Editing a nanobody against a Microbacterium monooxygenase

The target is an antibiotic biosynthesis monooxygenase from Microbacterium sp. JB110, or possibly one domain of it: MLAITTRRPSSLAGCATRRDAAMADHGTAGVLTAVVTMTVKPDREEDYLAFVTGVMETVHREEPDVLLYVMHRHPQLPHTFVWVERYASRAALEAHSGSVHMAAAFQELPQFLTAPPEILELEQSLPA

The starting binder is a nanobody, numbered sequentially along its chain: EVQLVESGGGLVQAGGSLRLSCVASGIIGERINAAWYRQPPGNERDWVATILGQYKLYADSVKGRFTVSRDNAKNTLYLQMNSLEPEDTATYYCWDQNSKIWGQGTLVTVSS

Backbone model:
Amino acid sequence: MLAITTRRPSSLAGCATRRDAAMADHGTAGVLTAVVTMTVKPDREEDYLAFVTGVMETVHREEPDVLLYVMHRHPQLPHTFVWVERYASRAALEAHSGSVHMAAAFQELPQFLTAPPEILELEQSLPA
Amino acid sequence: EVQLVESGGGLVQAGGSLRLSCVASGIIGERINAAWYRQPPGNERDWVATILGQYKLYADSVKGRFTVSRDNAKNTLYLQMNSLEPEDTATYYCWDQNSKIWGQGTLVTVSS
Repeated sequence: MLAITTRRPSSLAGCATRRDAAMADHGTAGVLTAVVTMTVKPDREEDYLAFVTGVMETVHREEPDVLLYVMHRHPQLPHTFVWVERYASRAALEAHSGSVHMAAAFQELPQFLTAPPEILELEQSLPA
Repeated sequence: EVQLVESGGGLVQAGGSLRLSCVASGIIGERINAAWYRQPPGNERDWVATILGQYKLYADSVKGRFTVSRDNAKNTLYLQMNSLEPEDTATYYCWDQNSKIWGQGTLVTVSS
């Protein structure tokens, strides 16, 4: 068996102070989170919401490795929406980004926006 | 540290073309989430074009005339500007979303 070559630190068995600090592999290694902020033209908000509802439904239906794909209204900023997205792996993110339905969505999305989407990509990490 | 250096600005006649470059240093990773903005004289900085993953997004004012692209091996973002109009006159800036760093800007002047 050709093992994955990334070596993870093992727990230091019997060693007093560092055992709890060892890198833990919880089976969530490789999960990615994206937080995407979209600022929408005030006069296009209803059209934006209708459009992205269809996108969200397609993602939920067609992409099982997208673990979370949910839009939120920003509680303070007007016309501002925040998407929280989780992907089982980098491959899942790339499959999502390369899908026909996302290509179609990104052709239409700029008409609703006053600025480019802001993306914060996060990897689930070990405890600090 | 991240540094962004724009180049390729200059004087061009209306209807002409120009290609801007933004060379990034200090950026580590497999993707550049970067954008072009422009600031016309005496005005606010406006979004022009963005590469977002595999997708290219454009402001309405430049769609069909400008093309953004990148060369990851060279850590370089490009803006091909065609059918230039006097209203495209501005200082063009590269912006890296991950590091929140602006480049120094490169001036484009489109004469009538």

Every structure and outcome here is a model's prediction, and none comes from an experiment.

The binder's CDR2 loop lies across a helical stretch of the target and a neighbouring loop and strand. Binder L52, Y55 and L57 gather around target F106, while binder Q54 and Y55 hydrogen-bond to the backbone of target S97. From the framework, W47 rests on target A115 and P116, and D60 forms a salt bridge with target K41. In CDR3, Q97 meets the target strand at E118 and I119. Each mutant is made from the running best, initially this design, and compared with it.

1. Binder L57, in CDR2, packs against target F106 and P110. Does predicted binding rise after L57→V? No, it falls sharply, and the mutant has no reliable pose. Valine is a carbon shorter than leucine and probably cannot reach across this hydrophobic patch.

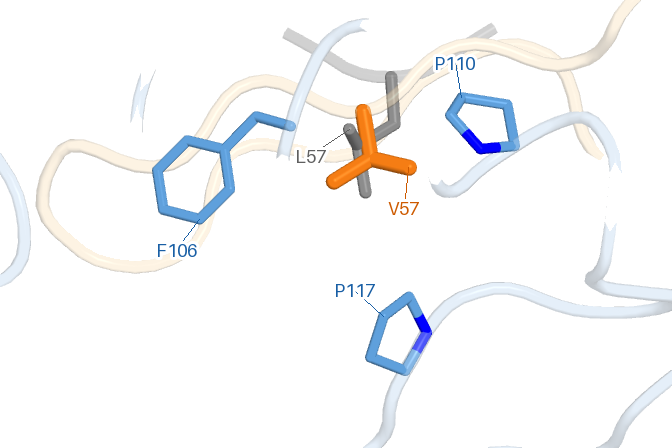
L57→V beside target F106, P110 and P117, with the old side chain in gray, the new one in orange and target residues in blue. Here and below, any dashes link polar atoms that lie close in one sampled model; a bond that most other predictions lack is treated as absent in the text.

2. Binder R31, in CDR1, has no stable contact. In CDR2, Y55 bonds to the target's S97 backbone and packs on S97, A103 and F106, L57 meets F106 and P110, and Y58 grazes P110. Would R31→T, Y55→F, L57→I and Y58→I together strengthen the modelled grip? No, it stays roughly where it was, and the running best stands. F55 loses the hydrogen bond and A103, I57 adds target P117, and T31 and I58 only brush the target. Gains and losses may cancel.

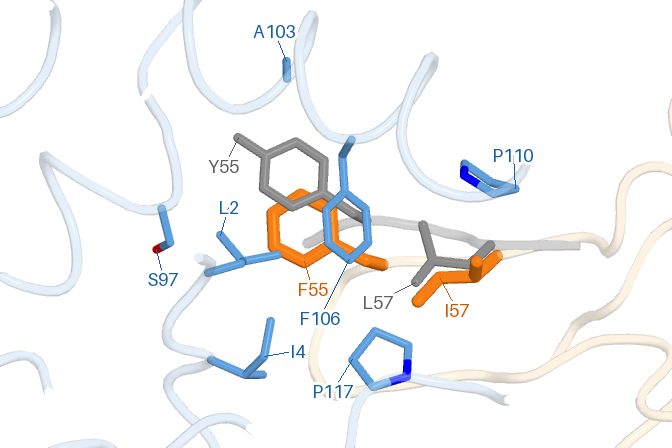
Y55→F and L57→I with target S97, A103, F106, P110 and P117.

3. Binder L57 still rests on target F106 and P110. What does L57→Y do to predicted binding? It impairs it severely, leaving no dependable pose. A rigid ring with a polar tip may fit poorly where a flexible leucine sat.

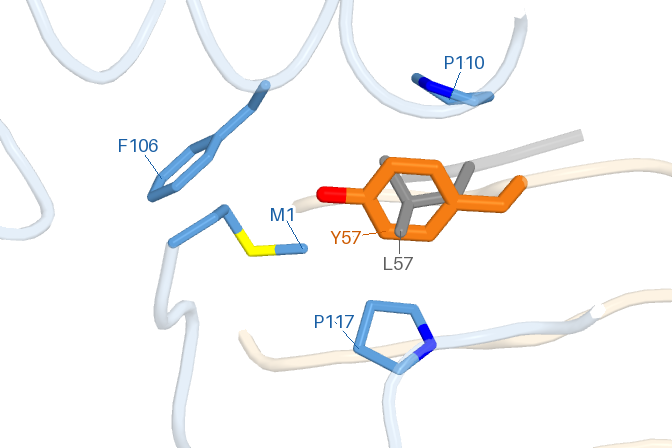
L57→Y near target F106, P110 and P117.

4. Binder Q54 and Y55 bond to the target's S97 backbone, L57 covers F106 and P110, and Y58 skims P110. How would you characterise the effect of Q54→P, Y55→H, L57→F and Y58→K? Unfavourable: predicted binding suffers, and the pose is uncertain. Proline cannot donate a hydrogen bond and phenylalanine may crowd position 57, but no single edit can be blamed.

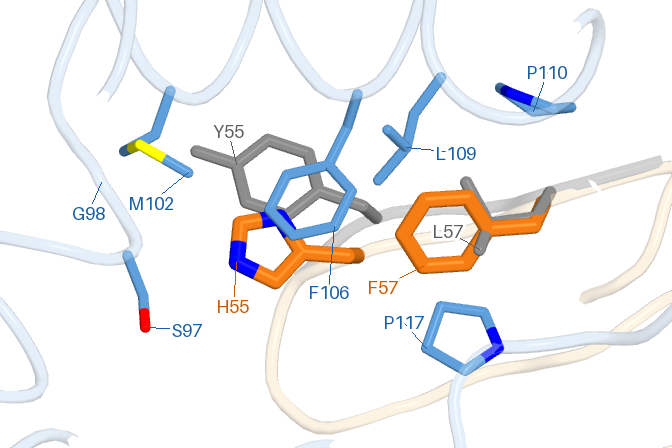
Y55→H and L57→F laid onto the earlier design's pose, near target S97, M102, F106 and P110.

5. Binder L52, in CDR2, sits among target F106, P117 and I119. Does L52→Y leave predicted binding better or worse than the running best? Far worse, with no trustworthy pose. The site is hydrophobic, so tyrosine's hydroxyl may be buried without a partner or simply reach too far.

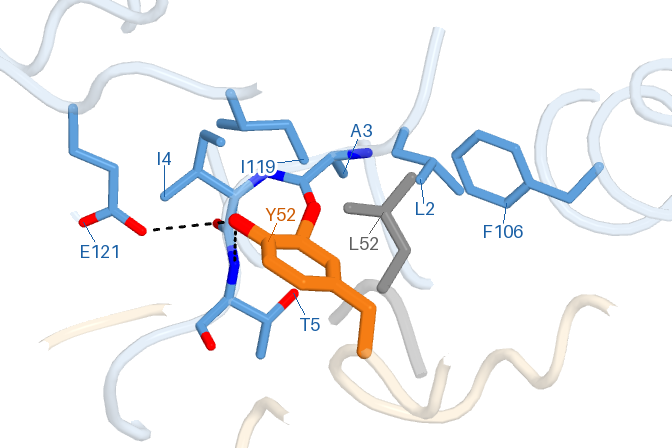
L52→Y with target F106, I119 and E121.

6. Binder G53, in CDR2, has no side chain and no lasting contact. Does predicted binding rise after G53→Y? Yes, it rises, and this mutant becomes the running best. The pose shifts, and Y53 packs on target I119 and hydrogen-bonds to E121. Tyrosine seems to suit this strand because it offers a ring to the hydrophobic residue and a hydroxyl to the acidic one.

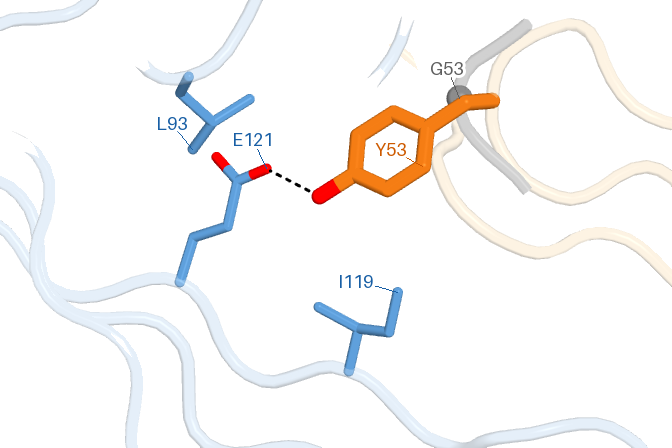
G53→Y with target L93, I119 and E121.

7. Binder Y55 bonds to the backbone of target S97 and leans on S97, A103 and F106. Would Y55→H strengthen the modelled grip? Yes, it does, and H55 joins Y53 in the running best. Histidine keeps the hydrogen bond and the packing on A103 and F106, giving up only the packing on S97. The smaller ring may fit more easily, though the contacts do not explain the gain. The same edit was part of mutant 4, which shows how a group can hide a useful change.

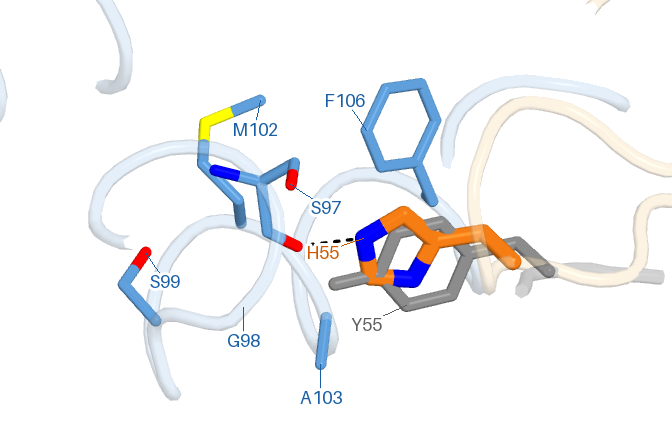
Y55→H with target S97, M102, A103 and F106.

8. In the running best, binder L57 now touches target P117 as well as F106 and P110. What does L57→I do to predicted binding? It impairs it. Isoleucine keeps F106 and P110 but loses P117, so branching nearer the backbone may make a poorer fit. I57 did reach P117 in mutant 2, so its fit appears to depend on its neighbours.

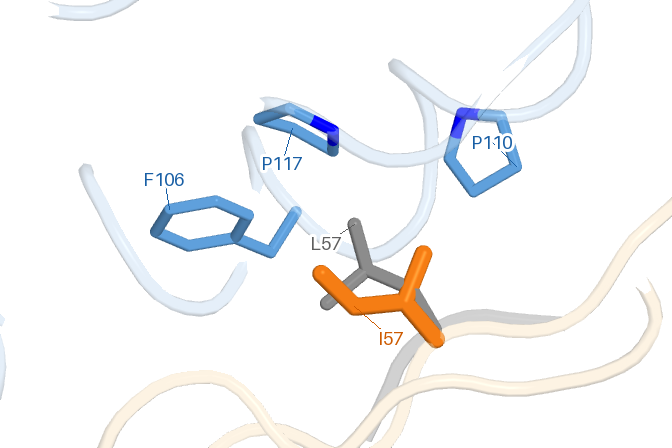
L57→I against target F106, P110 and P117.

9. Binder L52 lies against target F106, P117 and I119. What is the effect of L52→V? Neutral: predicted binding is about the same, and leucine stays. V52 holds F106 and P117 but lets go of I119, and binder Y53 stops packing on target E121. A smaller hydrophobic residue seems tolerable here, perhaps because Y53 also covers I119.

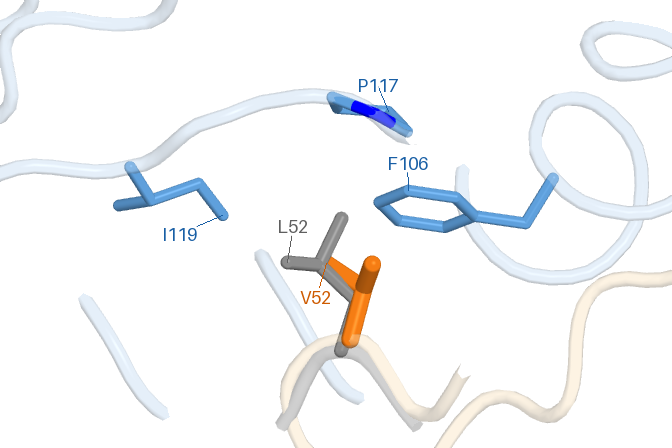
L52→V with target F106, P117 and I119.

10. Binder Y53 now spans target L93, S97, I119 and E121, with a hydrogen bond to E121. Is predicted binding better or worse with Y53→V? Worse. Valine only grazes S97. This suggests that tyrosine's reach and hydroxyl matter, and that merely replacing the original glycine is not enough.

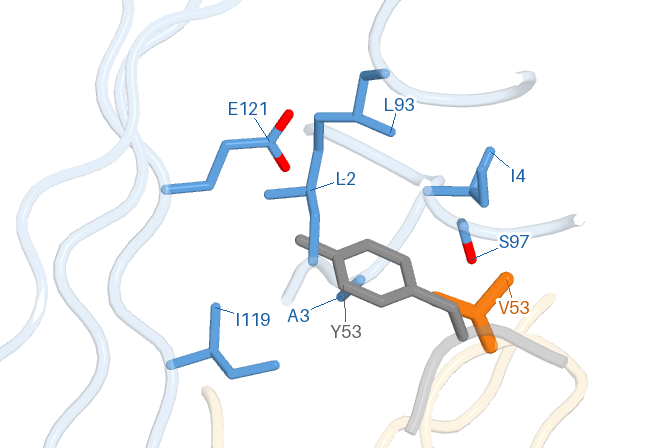
Y53→V with target L93, S97, I119 and E121.

11. In CDR1, binder I32 packs on target E121 and N33 bonds to the P117 backbone. In CDR2, T50 rests on P116, and L52 on F106, P117 and I119. Does predicted binding rise after I32→P, N33→Y, T50→D and L52→K? No, it drops steeply, and no clear pose emerges. Burying charges at 50 and 52 against hydrophobic residues is a likely cost, although the CDR1 edits may contribute.

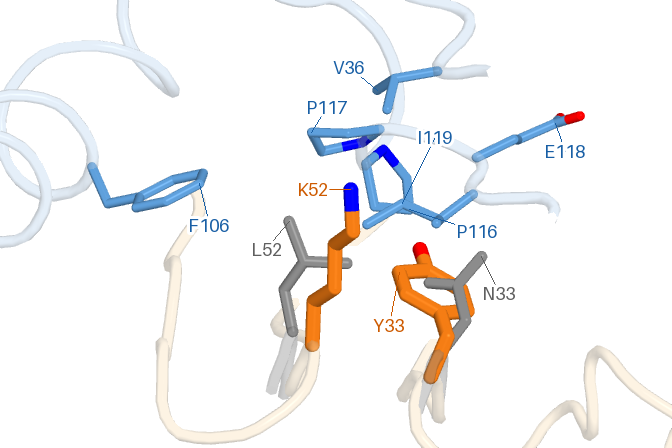
L52→K and N33→Y laid onto the earlier design's pose, near target F106, P116, P117 and I119.

12. Binder E30 in CDR1 and K56 in CDR2 make no regular contact, N33 bonds to the target's P117 backbone, and L52 meets F106, P117 and I119. Would E30→R, N33→S, L52→F and K56→E strengthen the modelled grip? Yes, and all four pass into the running best. F52 keeps leucine's partners, S33 just brushes P117, and E56 stays free. R30 lies against target R90 despite their like charges. Phenylalanine may fill the hydrophobic site more fully without the hydroxyl of tyrosine, but the gain belongs to the group.

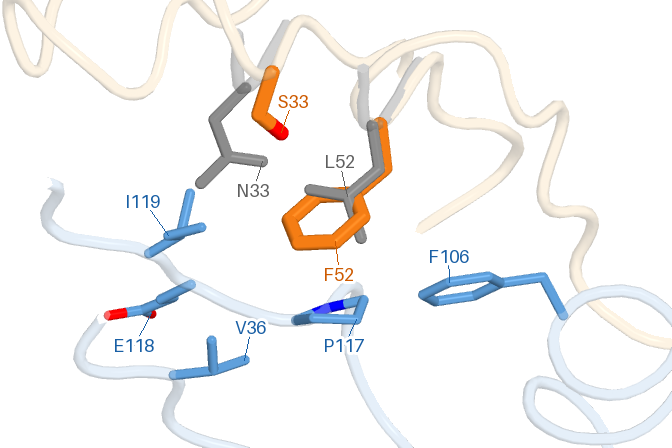
L52→F and N33→S with target F106, P117, E118 and I119.

13. Binder F52 contacts target F106, P117 and I119, and H55 contacts A103, F106 and the S97 backbone. E56 is free, and L57 covers F106, P110 and P117. What do F52→W, H55→L, E56→S and L57→Y do to predicted binding? They impair it greatly, and the pose moves. W52 now sits on target L93 and I119, L55 packs on S97, M102 and F106 without the hydrogen bond, S56 grazes F106, and Y57 keeps leucine's partners. Binder Y53 and Q54 find new hydrogen bonds, but binder Y37 and T50 leave target P116, and W47 leaves A115. The added bulk may lever the binder off that loop.

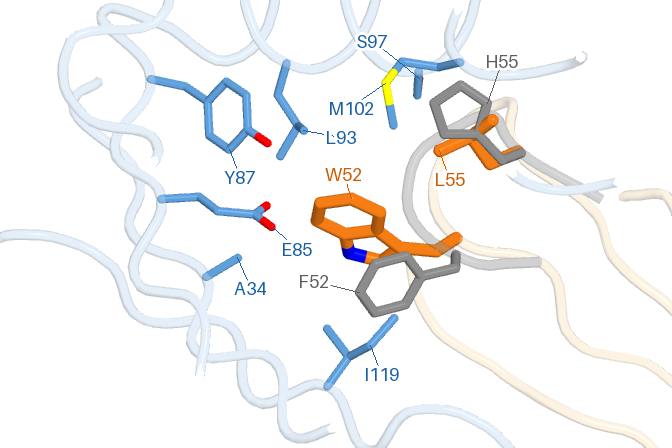
F52→W and H55→L, with the old binder laid onto the new pose, near target L93, S97, M102 and I119.

14. Binder L57 bridges target F106, P110 and P117, with Y53, H55 and F52 now in place nearby. How would you characterise L57→V in this setting? Strongly unfavourable: predicted binding suffers badly. V57 hardly reaches F106 and the pose shifts, taking binder W47 off target A115 and P116, and binder R30 off target R90. As in mutant 1, valine appears too short, and leucine may help seat the whole binder.

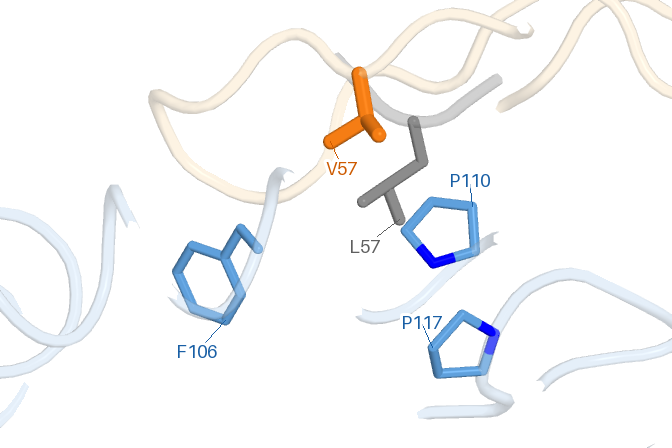
L57→V with target F106, P110 and P117.

15. Binder R30 lies by target R90, and Y53 covers L93, S97 and I119 while bonding to E121. H55 bonds to the S97 backbone, and L57 spans F106, P110 and P117. Do R30→K, Y53→W, H55→E and L57→S leave predicted binding better or worse? Much worse, without a convincing pose. The mutant removes the hydroxyl at 53, puts a charge near target F106 and shrinks residue 57, and any of these could be responsible.

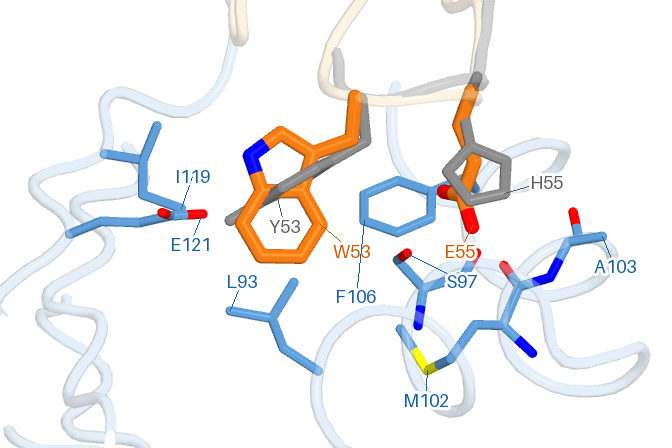
Y53→W and H55→E laid onto the earlier design's pose, near target L93, S97, F106, I119 and E121.

16. Binder R30 rests against the similarly charged target R90. Does predicted binding rise after R30→P? No, it stays about flat, so arginine is kept. P30 makes no persistent contact, and binder Y53 loses its packing on target S97. The arginine contact seems to be worth little overall, perhaps because repulsion offsets the packing.

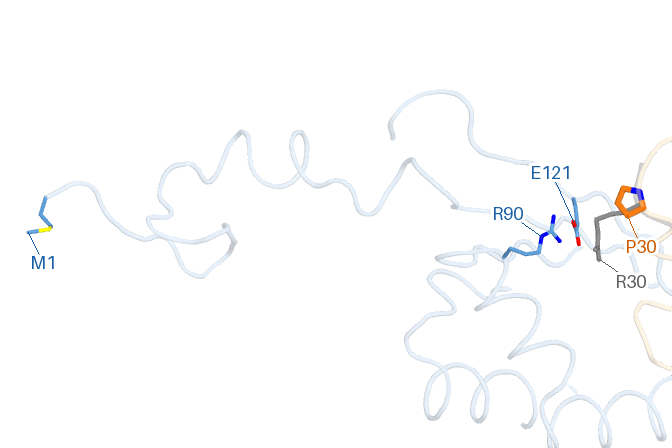
R30→P with target M1, R90 and E121.

17. Binder T50, in CDR2, packs on target P116. Would T50→I strengthen the modelled grip? No, it weakens it greatly, and threonine stays. I50 still packs on P116, so the contacts do not account for the loss. The space may be too tight for a larger side chain, or threonine's hydroxyl may support the binder's own structure.

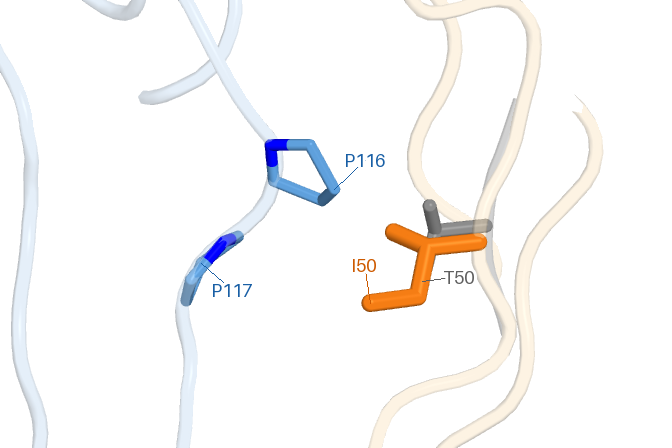
T50→I beside target P116 and P117.

The overall best is mutant 12, which carries E30→R, N33→S, L52→F, G53→Y, Y55→H and K56→E. It is predicted to bind far better than the starting design, and its interface is modelled with confidence.

Its sequence is: EVQLVESGGGLVQAGGSLRLSCVASGIIGRRISAAWYRQPPGNERDWVATIFYQHELYADSVKGRFTVSRDNAKNTLYLQMNSLEPEDTATYYCWDQNSKIWGQGTLVTVSS

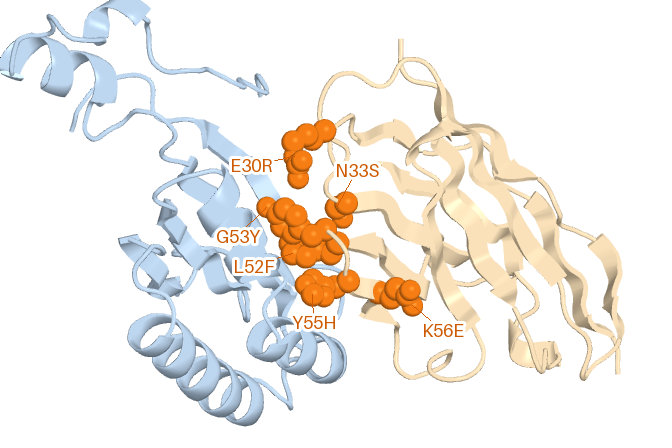
The whole final complex, with the target in pale blue, the binder in pale orange and side chains that differ from the start as orange spheres.

For this target, the predictions favour a binder whose CDR2 fits closely over the hydrophobic surface of target F106, P110, P117 and I119. Binder position 57 does best with leucine, as valine, isoleucine and tyrosine each lower predicted binding when tried alone. Position 52 favours a nonpolar side chain, whether valine, leucine or phenylalanine. Position 53 favours tyrosine, which covers target I119 and bonds to E121. Position 55 favours histidine, which packs on the target helix and, like binder Q54, bonds to the S97 backbone.

Around that core, the favoured design keeps binder T50, Y37 and W47 on target P116, binder D60 paired with target K41, and binder Q97 on the strand at I119. Of these, only T50 is tested by an edit, while binder position 30 appears forgiving. The predictions argue against shortening 53 or 57, placing tyrosine at 52 or 57, and enlarging 50 to isoleucine. Less certainly, since the evidence comes from grouped edits, they also argue against tryptophan at 52 and charges facing the hydrophobic patch.